# Variants of a minibinder against a GCN5 family acetyltransferase

The target is a GCN5 family acetyltransferase from Actinomycetes.

Target sequence: MRLSVGGEDKELSELLDRALTEFNARATGVADEGELSVRATDDTGAVVGGVTGWTWGTGCEIHMLWVRDDQRGTGLGTRLVRAAEAEARRRGCRHVAVSSYTFQAPDFYRKLGYTETGRTPGVPGGHEDVHLHKHLTDD

Starting binder sequence: DEEEKQKKELKELFGDFMKEYEEDSKELAKAKTVEQVELTLAIFLTTYIDFVSQALNGYKEPVKTDYLKKAKEVKAKFLADYEKQMAAVKKANQ

Predicted starting complex, target first:
């Protein structure tokens, strides 16, 4: 057995993704992972904001949220997260998790009912990665 | 004292709900497809459920009853606007 340390390794990443996907499905009995996206476009068709994430069983993860600078302060971010939560609920999710760096806007998620579950230090500039969770109640 | 704190907090929470409702109403009026109308309703209902859940779980009588009634009235108004817009969009897309 030999260990090798390197940088980016696409072949390894693809192998691990397949292997862990199979392992996770066996361990939980849930094989189906669902990609989730919300795209916001203006009248010209240009993307002005969006959300990407995943659902798996009763859990949803928001991976990315972006609002173009000229749309900041318009409520678009809130509408994007609300749309993602609506779709997650439709899929049967009851939990949404997200991370936000302290230089981004973690208070944005707190106002939407997310509760901080922890922080990871070591982000450049003395910043932290704030982890948040929201319980989606039954309608 | 405690009751006044709850009133102030719930008033602020309801104010945030109303801002989201106002944005949802504007987007509903702009919606031109069945898909857009349905998405706007889903967003509003998610917002409404969130407010109701917070009011029910975080506040006591009589503070919460007034705001829950106001939210229910707002929901009724939004649903009426939704039905009107849906009908208009379906007619326009024939």
């Amino acid at each position: 057995m030999r260990l090798s340390v390197g940088g980016e390794d696409k072949e390894l990443s693809e192998l691990l993704d397949r292997a862990l996907t199979e392992f996770n499905a066996r361990a939980t009995g849930v094989a189906d992972e669902g990609e989730l996206s919300v795209r916001a476009t203006d009248d010209t068709g240009a993307v002005v904001g969006g959300v990407t994430g995943w659902t798996w069983g009763t859990g949803c993860e928001i991976h990315m949220l972006w609002v173009r600078d000229d749309q900041r302060g318009t409520g678009l971010g809130t509408r994007l997260v609300r749309a993602a939560e609506a779709e997650a609920r439709r899929r049967g999710c009851r939990h949404v998790a997200v991370s936000s760096y302290t230089f981004q806007a973690p208070d944005f998620y707190r106002k939407l009912g997310y509760t901080e579950t922890g922080r990871t230090p070591g982000v450049p500039g003395g910043h932290e990665d704030v982890h948040l969770h929201k319980h989606l109640t039954d309608d | 004292d405690e009751e006044e704190k709850q009133k102030k907090e719930l008033k602020e929470l309801f104010g945030d709900f109303m801002k989201e409702y106002e944005e949802d109403s504007k987007e509903l009026a702009k919606a031109k497809t069945v898909e857009q109308v349905e998405l706007t309703l889903a967003i509003f209902l998610t917002t409404y459920i969130d407010f109701v859940s917070q009011a029910l779980n975080g506040y006591k009588e009589p503070v919460k009853t007034d705001y829950l009634k106001k939210a229910k009235e707002v929901k009724a108004k939004f649903l009426a606007d939704y039905e009107k817009q849906m009908a208009a969009v379906k007619k326009a897309n024939q």

All structures and binding outcomes described here are computed, not measured.

## Glutamate 23 to lysine and glutamate 27 to aspartate

Both edits lie in helix 1 of the binder, where Glu23 grazes target Thr74 and Arg79, and Glu27 rests against Arg79. According to the prediction, the pair makes the binder worse at holding the target, so the starting design remains the baseline, the best design so far. The mutant cannot be placed reliably on the target. A lysine near Arg79 may be repelled, and the shorter aspartate may lose its reach, but the two effects cannot be separated.

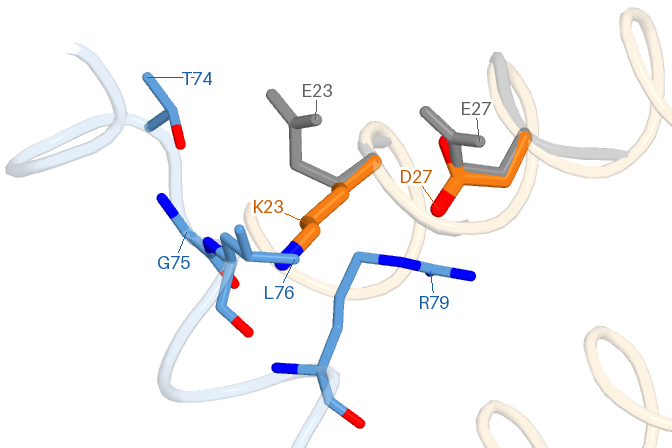
Glutamate 23 to lysine and glutamate 27 to aspartate are overlaid on the baseline pose, with old side chains in gray, new ones in orange, and target Thr74, Gly75, Leu76 and Arg79 in blue. Dashes in these pictures mark polar contacts in a single prediction; the text goes by what most predictions agree on, which may be fewer bonds.

## Aspartate 50 to serine

Binder Asp50, in helix 2, forms salt bridges with target Arg82 and Lys134. With serine in its place, the predicted hold on the target loosens, and Asp50 stays. The mutant's bound position is uncertain, but a small neutral side chain cannot replace either charge pair, which probably accounts for the loss.

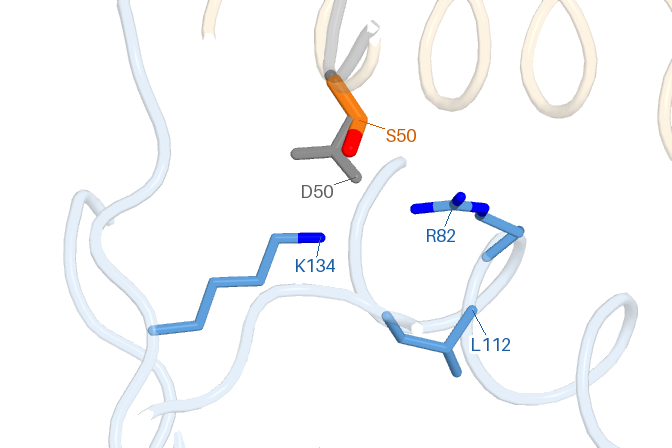
Aspartate 50 to serine is overlaid on the baseline pose beside target Arg82, Leu112 and Lys134.

## Isoleucine 49 to arginine

Binder Ile49, in helix 2, lies against target Asp139. The arginine mutant is predicted to be a stronger binder than the baseline and replaces it. Arg49 forms a salt bridge with Asp139 and leans on target Arg89 despite their shared positive charge. Elsewhere, binder Thr46 settles against target Arg82, and binder Asp50 comes near the like-charged target Glu85. The new salt bridge appears to outweigh these repulsions.

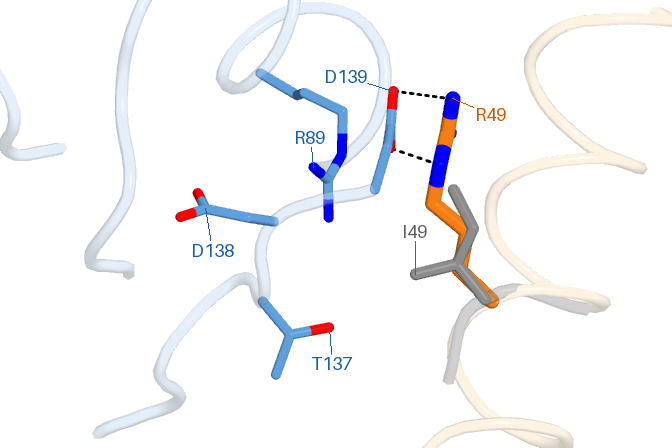
Isoleucine 49 to arginine is shown with target Arg89, Thr137, Asp138 and Asp139.

## Threonine 40 to aspartate

Binder Thr40, in helix 2, makes no lasting contact with the target. The aspartate mutant performs better than the baseline in the prediction, and the edit is carried forward. Asp40 forms a salt bridge with target Arg79, while binder Arg49 fits more closely against target Asp139. The likely benefit is an added acidic partner for Arg79, which already pairs with binder Asp24.

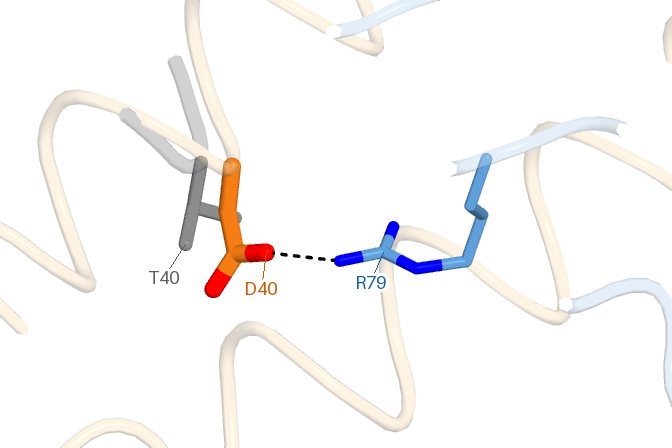
Threonine 40 to aspartate is shown with target Arg79.

## Isoleucine 43 to tyrosine

Binder Ile43, in helix 2, nestles against target Arg82 and Ala83. The edit to tyrosine makes predicted binding far weaker, and Ile43 is retained. No dependable bound arrangement emerges for the mutant. The space against the target helix probably accommodates a compact aliphatic side chain but not a long, rigid aromatic one.

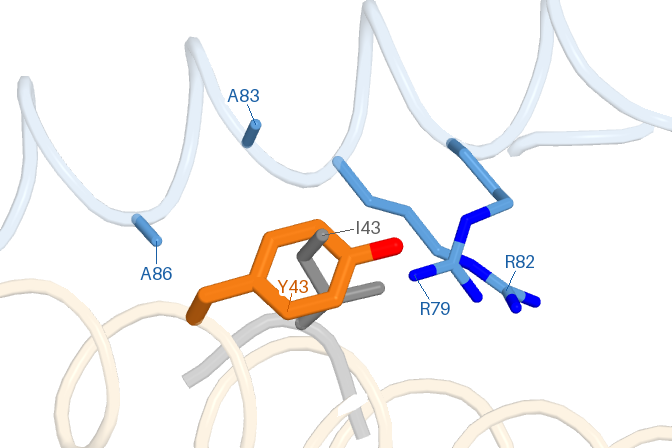
Isoleucine 43 to tyrosine is shown with target Arg79, Arg82, Ala83 and Ala86.

## Glutamate 20 to glutamine

Binder Glu20, in helix 1, contacts target Thr78 and forms a salt bridge with Arg82. According to the prediction, glutamine here leaves the binder worse at holding the target, and the edit is dropped. Gln20 keeps the Thr78 contact but loses the salt bridge. Binder Leu39 gains contact with target Ala83, while binder Arg49 loses its close fit against target Asp139. Because glutamine is nearly the size of glutamate, the missing charge is the likely cause.

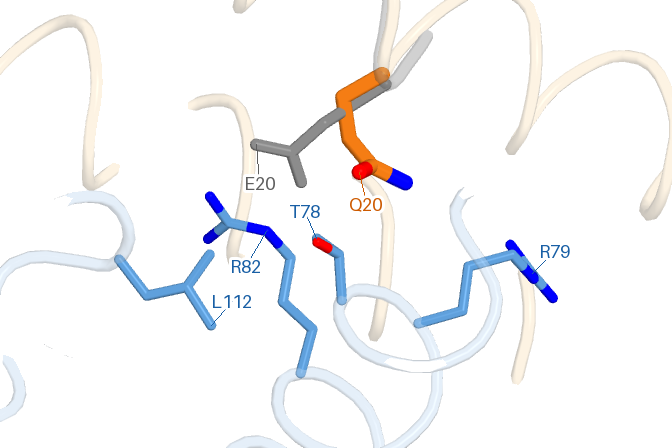
Glutamate 20 to glutamine is shown with target Thr78, Arg79, Arg82 and Leu112.

## Alanine 42 to tyrosine

Binder Ala42, in helix 2, only brushes target Ala86. With tyrosine here, the modelled hold on the target loosens, so alanine stays. Tyr42 makes the same marginal contact despite its bulk, and the contacts do not explain the loss.

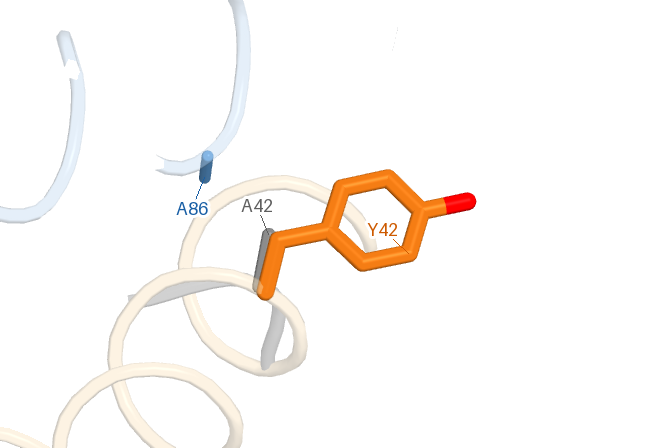
Alanine 42 to tyrosine is shown with target Ala86.

## Arginine 49 to phenylalanine

Binder Arg49 lies against target Arg89 and Asp139, forming a salt bridge with the latter. The phenylalanine mutant is computed to be a weaker binder than the baseline, which keeps its arginine. Phe49 still touches Asp139 but offers no charge pairing and lacks the Arg89 contact. Both isoleucine and phenylalanine trail arginine, which suggests that this site rewards a positive charge more than hydrophobic bulk.

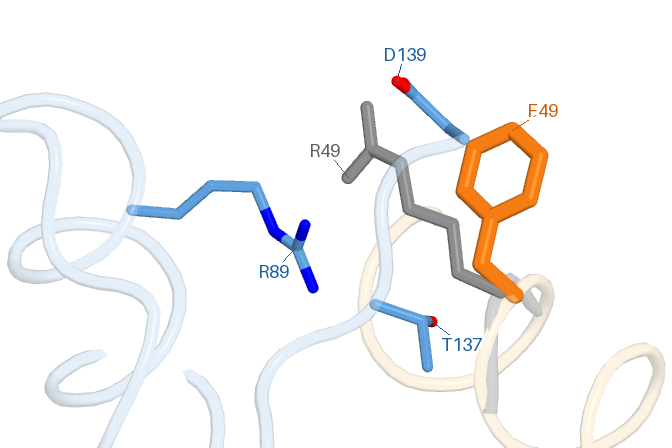
Arginine 49 to phenylalanine is shown with target Arg89, Thr137 and Asp139.

## Aspartate 66 to glutamate

Binder Asp66, in helix 3, has no consistent partner on the target. The glutamate mutant is predicted to perform on par with the baseline and is not adopted. Glu66 also finds no partner, so a change in length that preserves the charge probably matters little here.

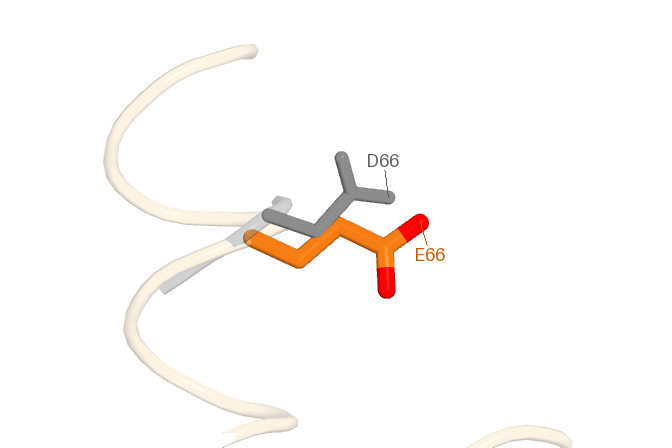
Aspartate 66 to glutamate is shown with no target residue near enough to draw.

## Serine 53 to alanine

Binder Ser53, in helix 2, rests against target Thr137. The edit to alanine makes little difference to computed binding, and serine stays. Ala53 keeps the same contact, suggesting that the serine hydroxyl contributes little.

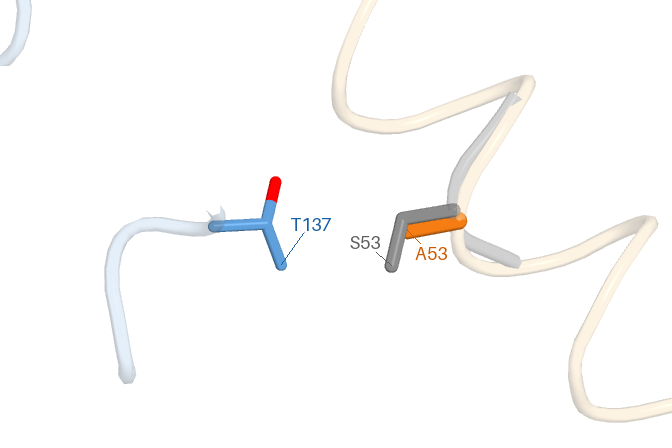
Serine 53 to alanine is shown with target Thr137.

## Glutamate 27 to tyrosine and serine 53 to leucine

In the baseline, binder Glu27 lies against target Arg79, and binder Ser53 against target Thr137. According to the prediction, the two edits together make the binder no better or worse at holding the target, and neither is kept. Tyr27 preserves the Arg79 contact, Leu53 only skims target Thr137 and Asp138, and binder Ile43 gains contact with Arg79. Both positions may be tolerant, although a gain at one could mask a loss at the other.

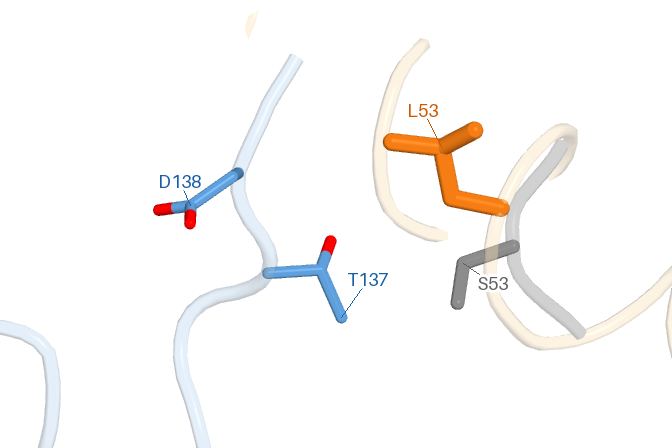
Serine 53 to leucine is shown with target Thr137 and Asp138.

## Threonine 46 to glutamate

Binder Thr46, in helix 2, makes only glancing contact with target Arg82, Glu85 and Ala86 in the current baseline. With glutamate here, the predicted hold on the target tightens, and this mutant becomes the baseline. Glu46 lies snugly against those residues and forms a salt bridge with target Arg89. It sits near the negative charge of Glu85, while binder Asp50 no longer does. The longer side chain probably helps both by filling space and by reaching Arg89.

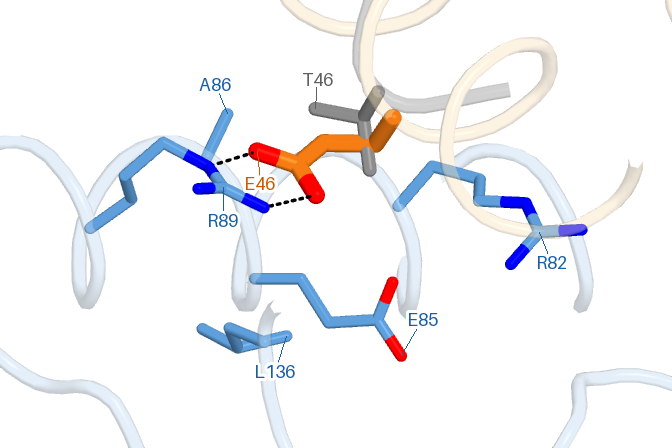
Threonine 46 to glutamate is shown with target Arg82, Glu85, Ala86, Arg89 and Leu136.

## Glutamate 23 to asparagine and threonine 47 to alanine

Binder Glu23, in helix 1, lightly touches target Thr74 and Arg79, while binder Thr47, in helix 2, hydrogen-bonds to target Arg82. The double mutant is predicted to be a stronger binder than the baseline, and both edits are carried forward. Asn23 forms a hydrogen bond to the backbone of Thr74. Ala47 keeps only faint contact with Arg82, and binder Asp50 fits less closely against that arginine while retaining the salt bridge. The new backbone bond may outweigh these losses, but neither edit is tested alone, so the gain belongs to the pair.

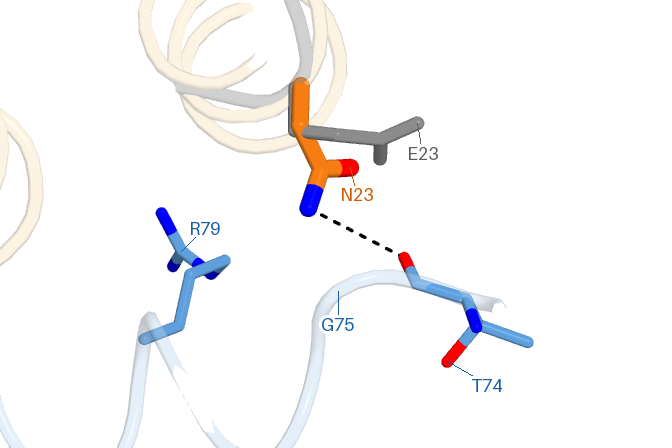
Glutamate 23 to asparagine is shown with target Thr74, Gly75 and Arg79.

## Serine 53 to glutamine

Binder Ser53 now only grazes target Thr137. In the prediction, the glutamine mutant performs on par with the baseline and is set aside. Gln53 makes fuller contact with Thr137, and binder Asp50 regains its close fit against target Arg82. Together with the other edits at position 53, this suggests that contact with Thr137 adds little.

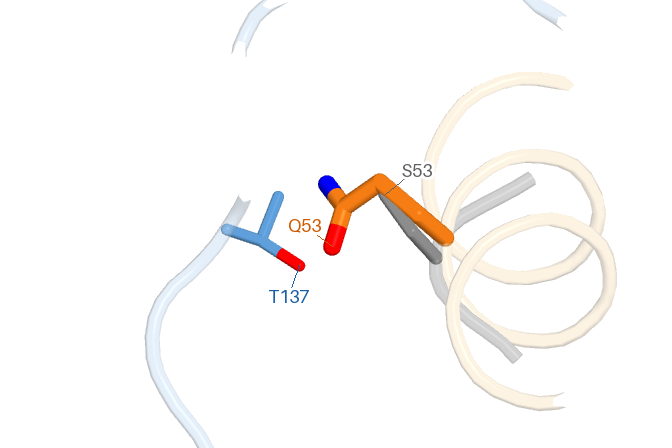
Serine 53 to glutamine is shown with target Thr137.

## Leucine 79 to lysine

Binder Leu79 sits in helix 3, away from the target. The edit to lysine leaves predicted binding about the same, and leucine stays. Lys79 makes no stable target contact either, so its charge is probably too distant to matter.

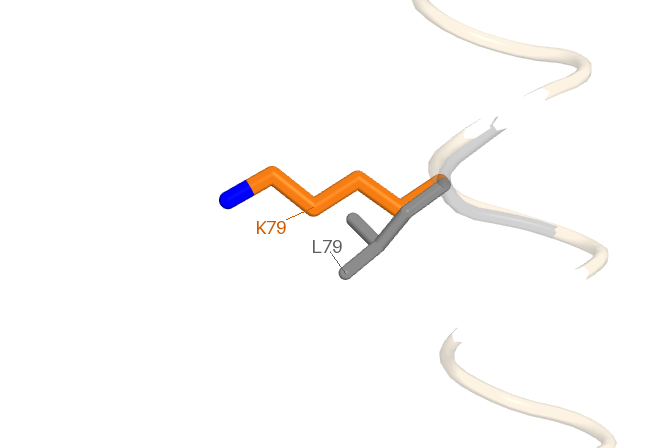
Leucine 79 to lysine is shown with no target residue close enough to appear.

## Lysine 90 to glutamate

Binder Lys90, also in helix 3, does not engage the target. According to the prediction, glutamate here makes the binder no better or worse at holding the target, and the baseline stands. Glu90 also stays out of contact, which likely explains why a charge reversal is tolerated.

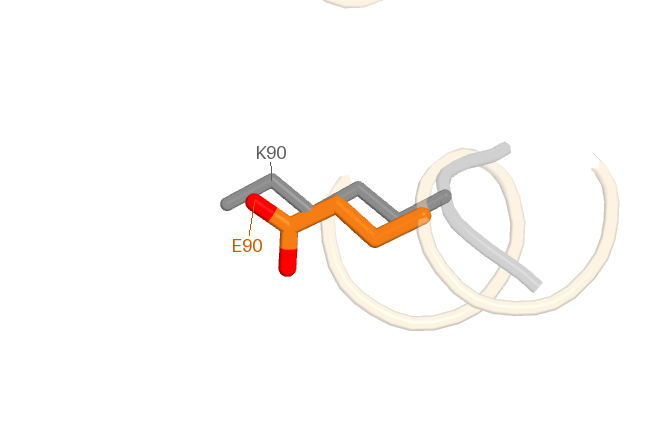
Lysine 90 to glutamate is shown with no target residue within drawing range.

## The resulting design and the target's preferences

The best design of the series combines isoleucine 49 to arginine, threonine 40 to aspartate, threonine 46 to glutamate, glutamate 23 to asparagine and threonine 47 to alanine. It is predicted to bind far better than the starting design, and its interface is modelled with confidence.

Final binder sequence: DEEEKQKKELKELFGDFMKEYENDSKELAKAKTVEQVELDLAIFLEAYRDFVSQALNGYKEPVKTDYLKKAKEVKAKFLADYEKQMAAVKKANQ

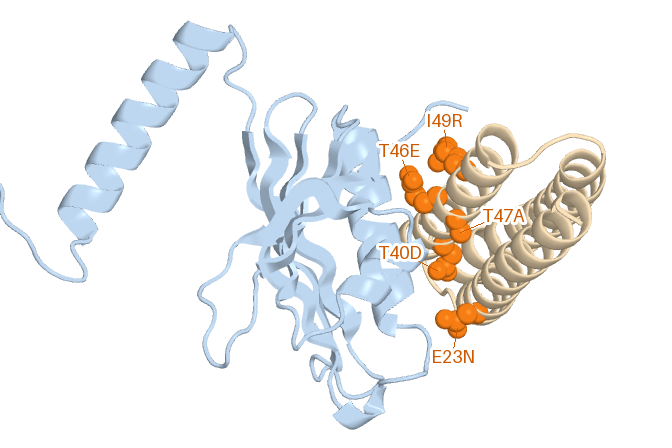
The whole final complex shows the target in pale blue, the binder in pale orange, and side chains that differ from the start as orange spheres.

The predictions favor acidic side chains on binder helices 1 and 2, placed to meet the target's basic residues. Binder Asp24 and Asp40 pair with target Arg79, binder Glu20 and Asp50 with target Arg82, and binder Glu46 with target Arg89, while Asp50 also reaches target Lys134. Amid these charges, position 43 is best served by a compact hydrophobic residue such as isoleucine. Position 49 favors arginine, opposite target Asp139. Asparagine at 23, bonded to the target backbone, is favored in combination with alanine at 47.

The predictions argue against removing the charge at binder positions 20 or 50, placing tyrosine at 42 or especially 43, using a hydrophobic residue at 49, and combining lysine at 23 with aspartate at 27. The edits at 53 and at helix 3 positions 66, 79 and 90 offer no clear predicted gain, whereas each favored mutant adds a salt bridge or hydrogen bond to the target.